# A nanobody against a Paenibacillaceae DUF5071 protein

The starting design was a 112-residue nanobody set against helices and loops of a DUF5071 domain-containing protein from Paenibacillaceae.

Target sequence: MDIKELVPKHKSDFDRINDLKKLSLDQIRPILPDLLEWLQDINWPIAIEVEEILIGFQEELVPHLKNIFNVVDGQWKYFLLYGLIKRLPDEVLVELKEDLERMLYYPTRDEIDEELDDILKKLLQRIM

Starting nanobody: EVQLVESGGGLVQAGGSLRLSCVASGISLKNHVLAWYRQPPGNERDWVATIFRDSTNYADSVKGRFTVSRDNAKNTLYLQMNSLEPEDTATYYCWDWNERIWGQGTLVTVSS

This is the structural model for those sequences.
């Protein structure tokens, strides 16, 4: 089976979500970046379920999260900070410290528009 | 203390309407992703509706009958339930995705 065919095809694609839940994280790993794109709007019907699948990857999320921080999409960053990033254990969260500090002290325009100060301060407080 | 408190549940006949409220204290709901879930007796908790800013989404089973809304000034999330069916019988929970907190639930019983 080509794992790419299990990437959700639309906002309500619960069939693909159910298929993914039957698989191991090793099997899903190749489409991890594609699944992260489904967290661009947590209001999408499947997005919360996709978050539940992705949280299992833990520190493996870190390189992908760092890449997303360089994209001009403040809302995606908002949902990641309150979602996956908030739920990471402190020993993994510390790997993002410089990125969190950059967003707090030197935000890009897209990040300013989403008022990320409060969540960024809370996350940094966990890893002082 | 941060709390979500649901109210408005009760017994209603099929075809009737109820409006549920979820009042937050200790946090502001502004810009939060907020949702309603329901747990039918003896079953798992099911997603009902989600609201973020001006965007709403609904489970297929409630589309056209239920409306989620919020009043930021009152720090309150609402669920308007119309054309109620016995299958809508459940404990309804509000949920703040940002804070990962649930309310205590409010029971809705729809009799035939």
């Amino acid at each position: 089976m080509d794992i790419k065919e299990l990437v959700p095809k639309h906002k309500s694609d619960f069939d693909r979500i159910n298929d993914l839940k039957k698989l191991s994280l090793d099997q899903i790993r190749p489409i991890l970046p594609d699944l992260l794109e489904w967290l661009q709007d947590i209001n999408w019907p499947i997005a919360i379920e996709v978050e539940e699948i992705l949280i299992g990857f833990q520190e493996e999320l870190v390189p992908h999260l760092k890449n997303i921080f360089n994209v001009v999409d403040g809302q995606w960053k908002y949902f990641l900070l309150y979602g996956l990033i908030k739920r990471l254990p402190d020993e993994v969260l510390v790997e993002l410290k410089e990125d969190l500090e950059r967003m707090l002290y030197y935000p890009t325009r897209d990040e300013i528009d989403e008022e990320l100060d409060d969540i960024l301060k809370k996350l940094l407080q966990r890893i002082m | 203390e941060v709390q979500l408190v649901e109210s408005g549940g009760g017994l209603v006949q099929a075809g009737g309407s109820l409006r549920l409220s979820c009042v937050a204290s200790g946090i502001s709901l502004k810009n939060h992703v907020l949702a309603w879930y329901r747990q039918p007796p003896g079953n798992e908790r099911d997603w009902v509706a989600t609201i973020f800013r001006d965007s709403t989404n609904y489970a297929d089973s409630v589309k056209g009958r239920f409306t989620v809304s919020r009043d930021n000034a009152k720090n309150t999330l609402y669920l308007q339930m119309n054309s109620l069916e016995p299958e809508d019988t459940a404990t309804y929970y509000c949920w703040d995705w940002n804070e990962r907190i649930w309310g205590q639930g409010t029971l809705v019983t729809v009799s035939s």

Residues are numbered sequentially along each chain, without an antibody numbering scheme. The nanobody's CDR3 lay across the target's E51 and the helix running from Y78 to R87. CDR2 reached the target's N43 loop, Y78, F79 and E114, while CDR1 met its I42, Y78 and F79.

All structures and binding changes here were computed, and none was checked by experiment. Each mutant carried two nanobody swaps and was compared with the parent, the best design up to that point.

## CDR2 and CDR3 along the target's helices

The first mutant combined T56R in CDR2 with N98Q in CDR3. T56 had grazed the target's N43, while N98 hydrogen-bonded to target Y78 and K86 and rested on Y82. The pair was predicted to weaken binding. Q98 kept those contacts, but neighbouring E99 lost its salt bridge to target K86, perhaps because the longer amide nudged the loop.

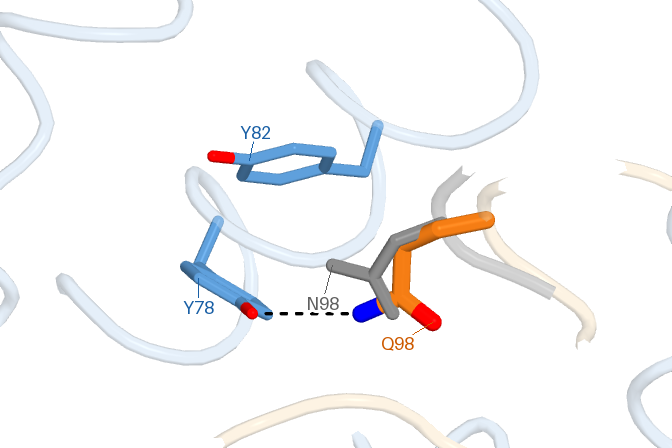
N98Q beside target Y78 and Y82, with the old side chain gray, the new one orange and target residues blue. In every panel, a dashed line is a polar contact in that particular model; the text follows the consensus of the predictions, so the two can differ.

R53L and W97D replaced an arginine paired with target E114 and a tryptophan that covered target I42, I48, F79, Y82 and G83 while hydrogen-bonding to E51. Predicted binding weakened sharply. L53 found no lasting partner, and D97 probably both emptied a hydrophobic patch and repelled the target's E51.

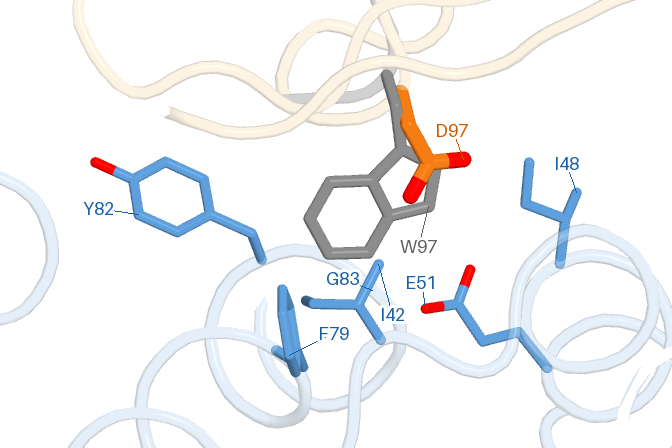
W97D with target I42, I48, E51, F79, Y82 and G83.

N98D and R100E put two acids into CDR3. N98 had sat on target Y78 and Y82; R100 had formed a salt bridge with target E51, bonded to the Y82 backbone and lain against R87. This mutant was predicted to bind far more weakly. D98 kept its contacts, but E100 paired with target K86, which E99 lost. The acids may have competed for one lysine.

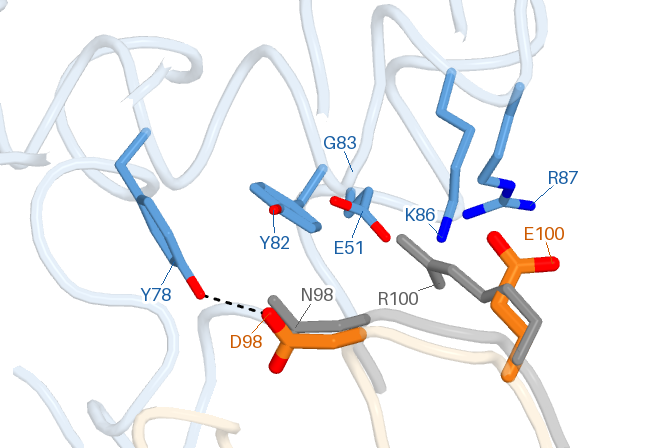
N98D and R100E near target E51, Y78, Y82, K86 and R87.

In CDR2, F52G removed a ring lying on target Q75, Y78 and F79, and S55R replaced a serine hydrogen-bonded to target N43. Together they were predicted to weaken binding. R55 gained a salt bridge to target D41, apparently too little to offset the lost aromatic packing.

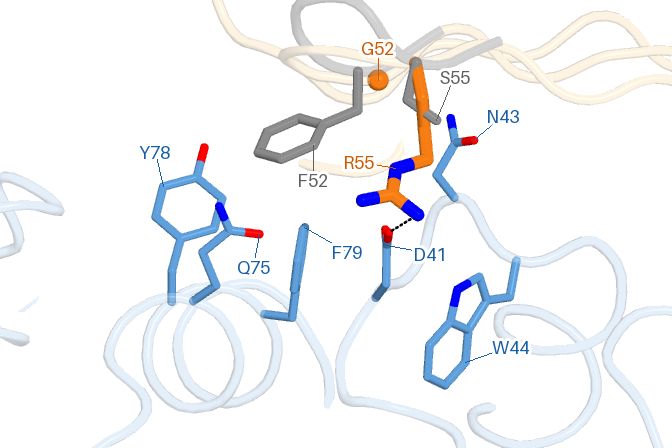
F52G and S55R with target D41, N43, Q75, Y78 and F79.

## The flanks of the hydrophobic patch

V33G and R100L altered the CDR1 valine on target I42 and F79, and the arginine paired with target E51. The prediction was much weaker binding, with no reliable pose from which to read contacts.

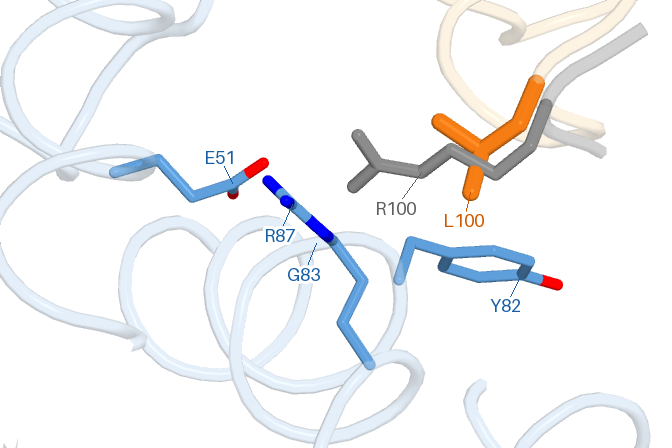
R100L beside target E51, Y82, G83 and R87.

V33P and R100S changed the same two contact residues. These too were predicted to weaken binding greatly, and the placement was again uncertain. Disturbing both flanks of W97 at once may have left too little to hold it.

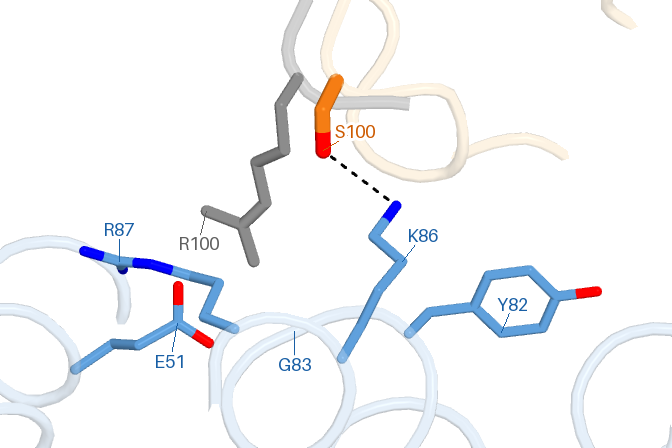
R100S with target E51, Y82, G83, K86 and R87.

## CDR2, CDR3 and the N43 loop

I51T and R53K changed a CDR2 isoleucine that brushed target N43 and the arginine paired with target E114. The mutant was predicted to strengthen binding and became the parent. T51 still only brushed N43, K53 made just glancing contact with E114, and framework W47 picked up target F14. These contacts offered no clear explanation.

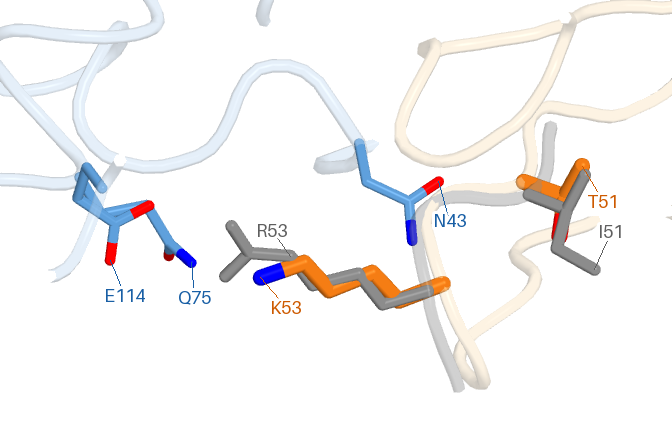
I51T and R53K near target N43, Q75 and E114.

Next came N57D and R100L. N57 had hydrogen-bonded to the target's N43 backbone and rested on P45, and R100 still paired with target E51. A large weakening of binding was predicted. D57 turned to target K11 and L100 merely leaned on target R87, so the lost polar links were a likely cause.

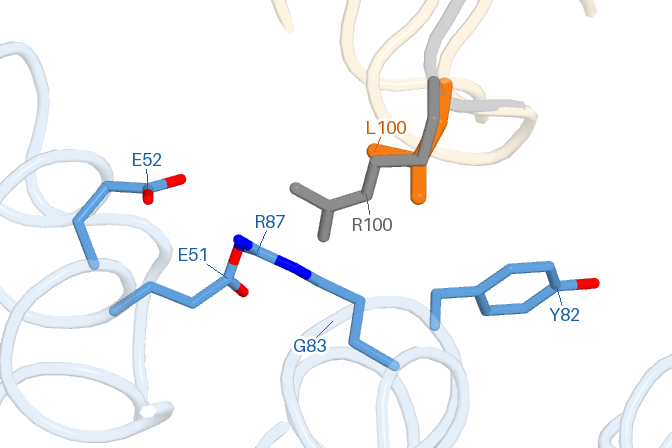
R100L with target E51, E52, Y82, G83 and R87.

V33Y and N57H placed rings where valine had met target I42 and F79 and asparagine had held the target's N43 backbone. Binding was predicted to be far weaker. Y33 kept the packing and added hydrogen bonds to N43, but H57 scarcely reached that residue and S55 lost its backbone bond to it. The rings may have crowded the loop.

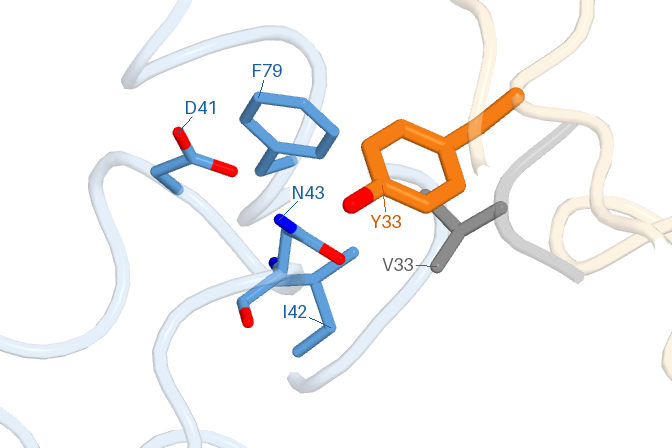
V33Y beside target D41, I42, N43 and F79.

N31L in CDR1 was paired with N98A. Both asparagines had hydrogen-bonded to target Y78, N31 through its backbone, and N98 also lay on target Y82. The swaps were predicted to weaken binding substantially. L31 preserved its bond, whereas A98 kept only the backbone link to target K86, suggesting that the missing side chain at 98 mattered more.

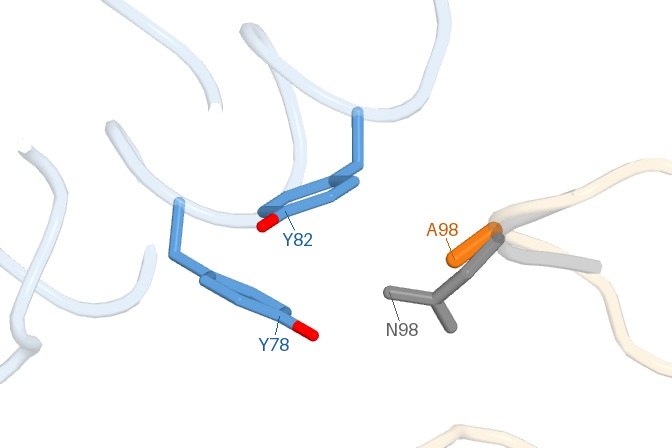
N98A beside target Y78 and Y82.

N57Q lengthened the amide on the target's N43 backbone, and R100V removed the partner of target E51. Predicted binding fell steeply. Q57 lay against N43 without the hydrogen bond, and V100 had no stable contact; one was probably too long, the other too short and nonpolar.

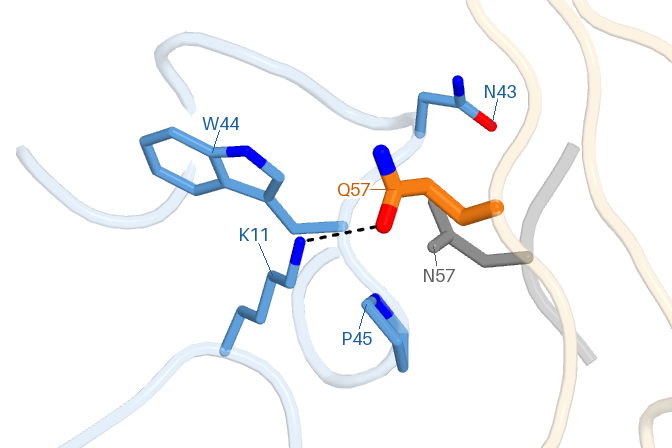
N57Q with target K11, N43, W44 and P45.

S55T and R100E replaced the serine bonded to target N43 and the arginine bridging to target E51. The pair was predicted to weaken binding markedly. T55 retained only its backbone bond, E100 hardly reached target K86 and R87, and E99 lost K86. An acid probably suited the neighbourhood of E51 poorly.

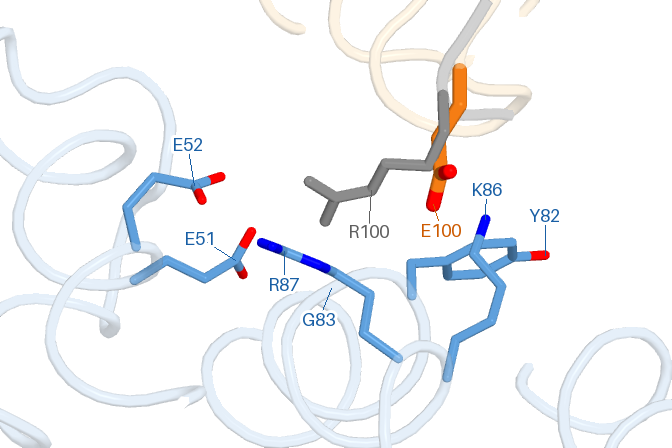
R100E near target E51, E52, Y82, K86 and R87.

With N57R and R100F, larger or ringed side chains replaced those holding the target's N43 backbone and E51. Weaker binding was predicted. R57 paired with target D41 and lay on W44, while F100 rested on target K86. These contacts may explain why the loss was milder than in other mutants at 100.

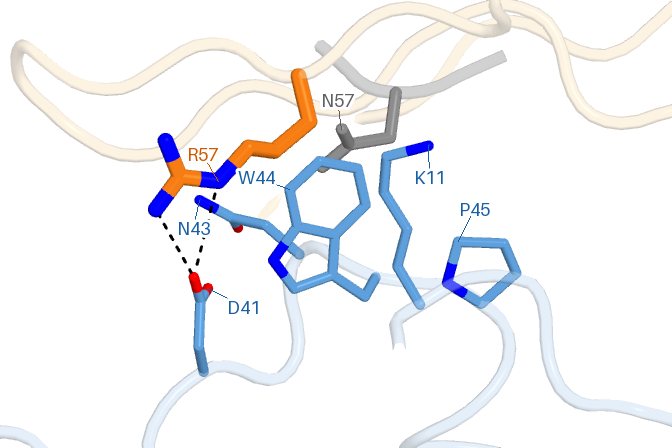
N57R with target K11, D41, N43, W44 and P45.

N57D returned with R100K, which kept a positive charge at the position paired with target E51. N57 was still the link to the target's N43 backbone. This combination was predicted to weaken binding severely. D57 again chose target K11, and K100 bonded to the target's Y82 backbone without bridging to E51. Charge alone seemed unable to reproduce arginine's reach and geometry.

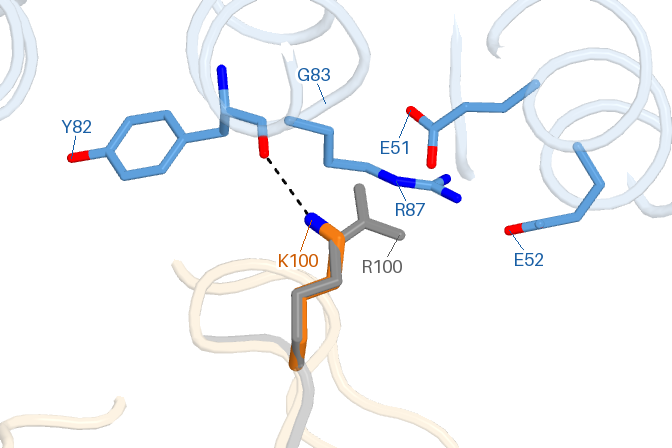
R100K beside target E51, E52, Y82, G83 and R87.

## The hydrophobic patch and its rim

T56N changed a residue at the fringe of target N43, and W97R replaced the ring on target I42, F79, Y82 and G83. The mutant was predicted to bind much more weakly. N56 made no lasting contact. R97 formed a salt bridge with target E51 but gave up the packing, probably the greater contribution.

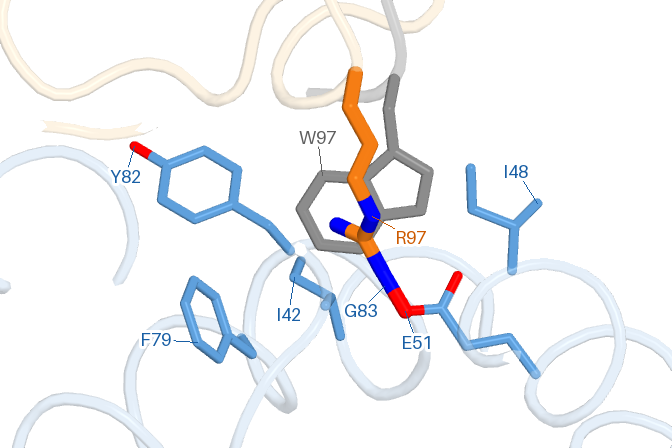
W97R with target I42, I48, E51, F79, Y82 and G83.

N57G removed the side chain on target N43 and P45, while W95K replaced a CDR3 ring on target I48. These swaps were predicted to weaken binding. Neither new residue held the target, and the nanobody shifted, bringing V33, W47 and T50 onto target W44. The old side chains may have helped set its orientation.

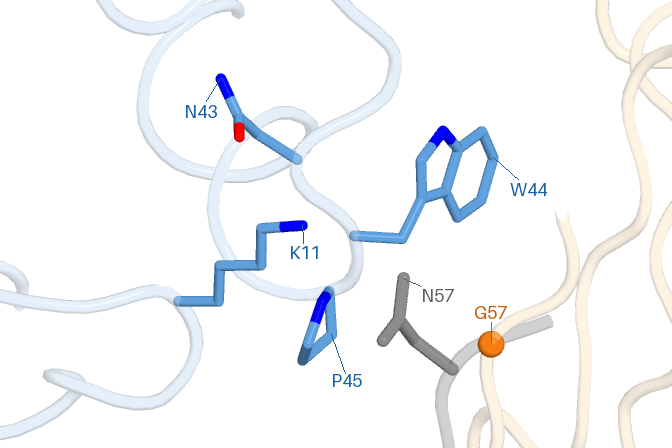
N57G near target K11, N43, W44 and P45.

V33L enlarged the residue on target I42 and F79, and K53R restored arginine where lysine had skimmed target E114. Binding was predicted to strengthen, making this the new parent with T51 retained. L33 kept both partners, R53 regained its salt bridge, and W47 and N57 met target W44. Fuller packing or the restored pairing could have helped; the two were not separated.

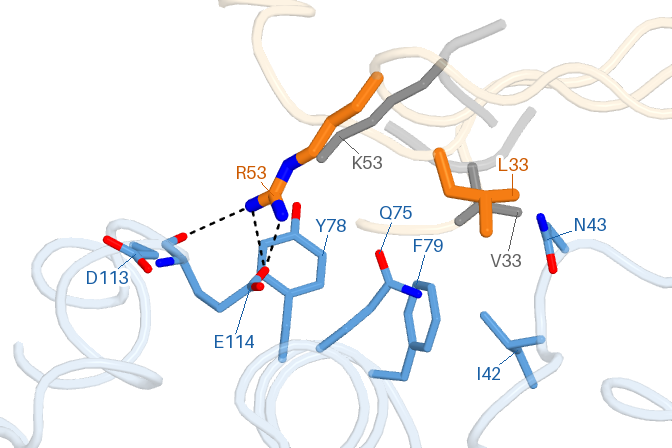
V33L and K53R with target I42, F79, E114 and nearby residues.

N31Y and W97H changed an asparagine now bonded to target Y78 and E115, and the tryptophan spanning the hydrophobic patch. Much weaker binding was predicted. Y31 lost E115. H97 kept the hydrogen bond to target E51 and contact with Y82, but its smaller ring left I42, I48, F79 and G83, a likely source of the loss.

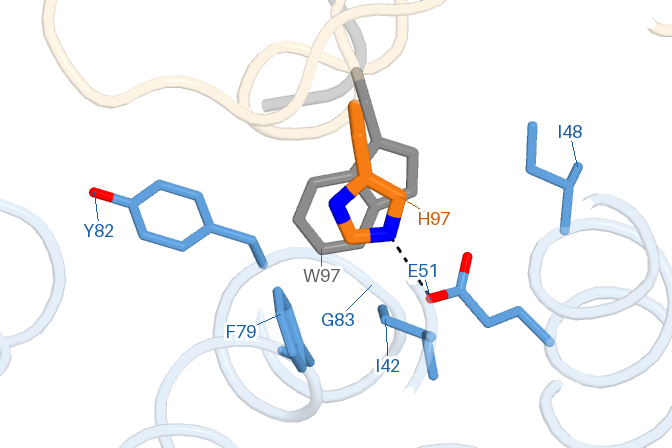
W97H with target I42, I48, E51, F79, Y82 and G83.

## The interface as a whole

The best design was the V33L and K53R mutant, which differed from the start only by V33L and I51T. It had a confidently modelled interface and was predicted to bind far more strongly than the starting nanobody.

Final nanobody: EVQLVESGGGLVQAGGSLRLSCVASGISLKNHLLAWYRQPPGNERDWVATTFRDSTNYADSVKGRFTVSRDNAKNTLYLQMNSLEPEDTATYYCWDWNERIWGQGTLVTVSS

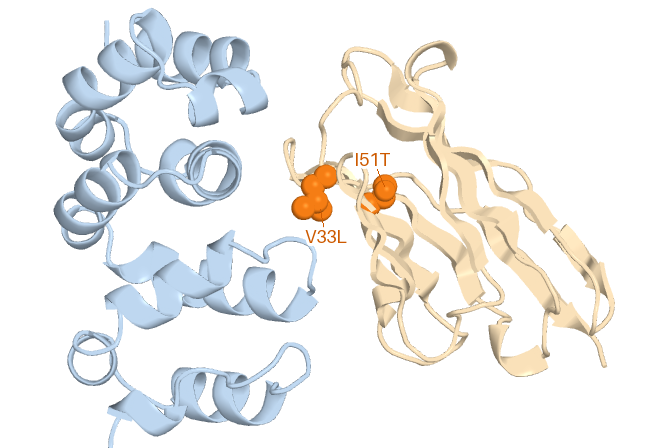
The final complex, with the target pale blue, the nanobody pale orange and side chains that differ from the start as orange spheres.

Because swaps came in pairs, preferences at single positions remain inferences. The predictions favored covering the target's I42, I48, F79 and Y82 with hydrophobic side chains: tryptophan at nanobody positions 95 and 97, phenylalanine at 52 and a medium aliphatic residue such as leucine at 33.

Around that core, they favored R100 for target E51, N98 for target Y78 and Y82, E99 for target K86, and compact, polar S55 and N57 for the target's N43 loop. N31 and R53 reached target E115 and E114, though an improved mutant had also carried lysine at 53. T51 was retained without a clear role.

The predictions argued against charged or smaller residues at 97, glycine, proline or tyrosine at 33, extra acids in CDR3, and trading the existing contacts at 57 and 100 for salt bridges elsewhere.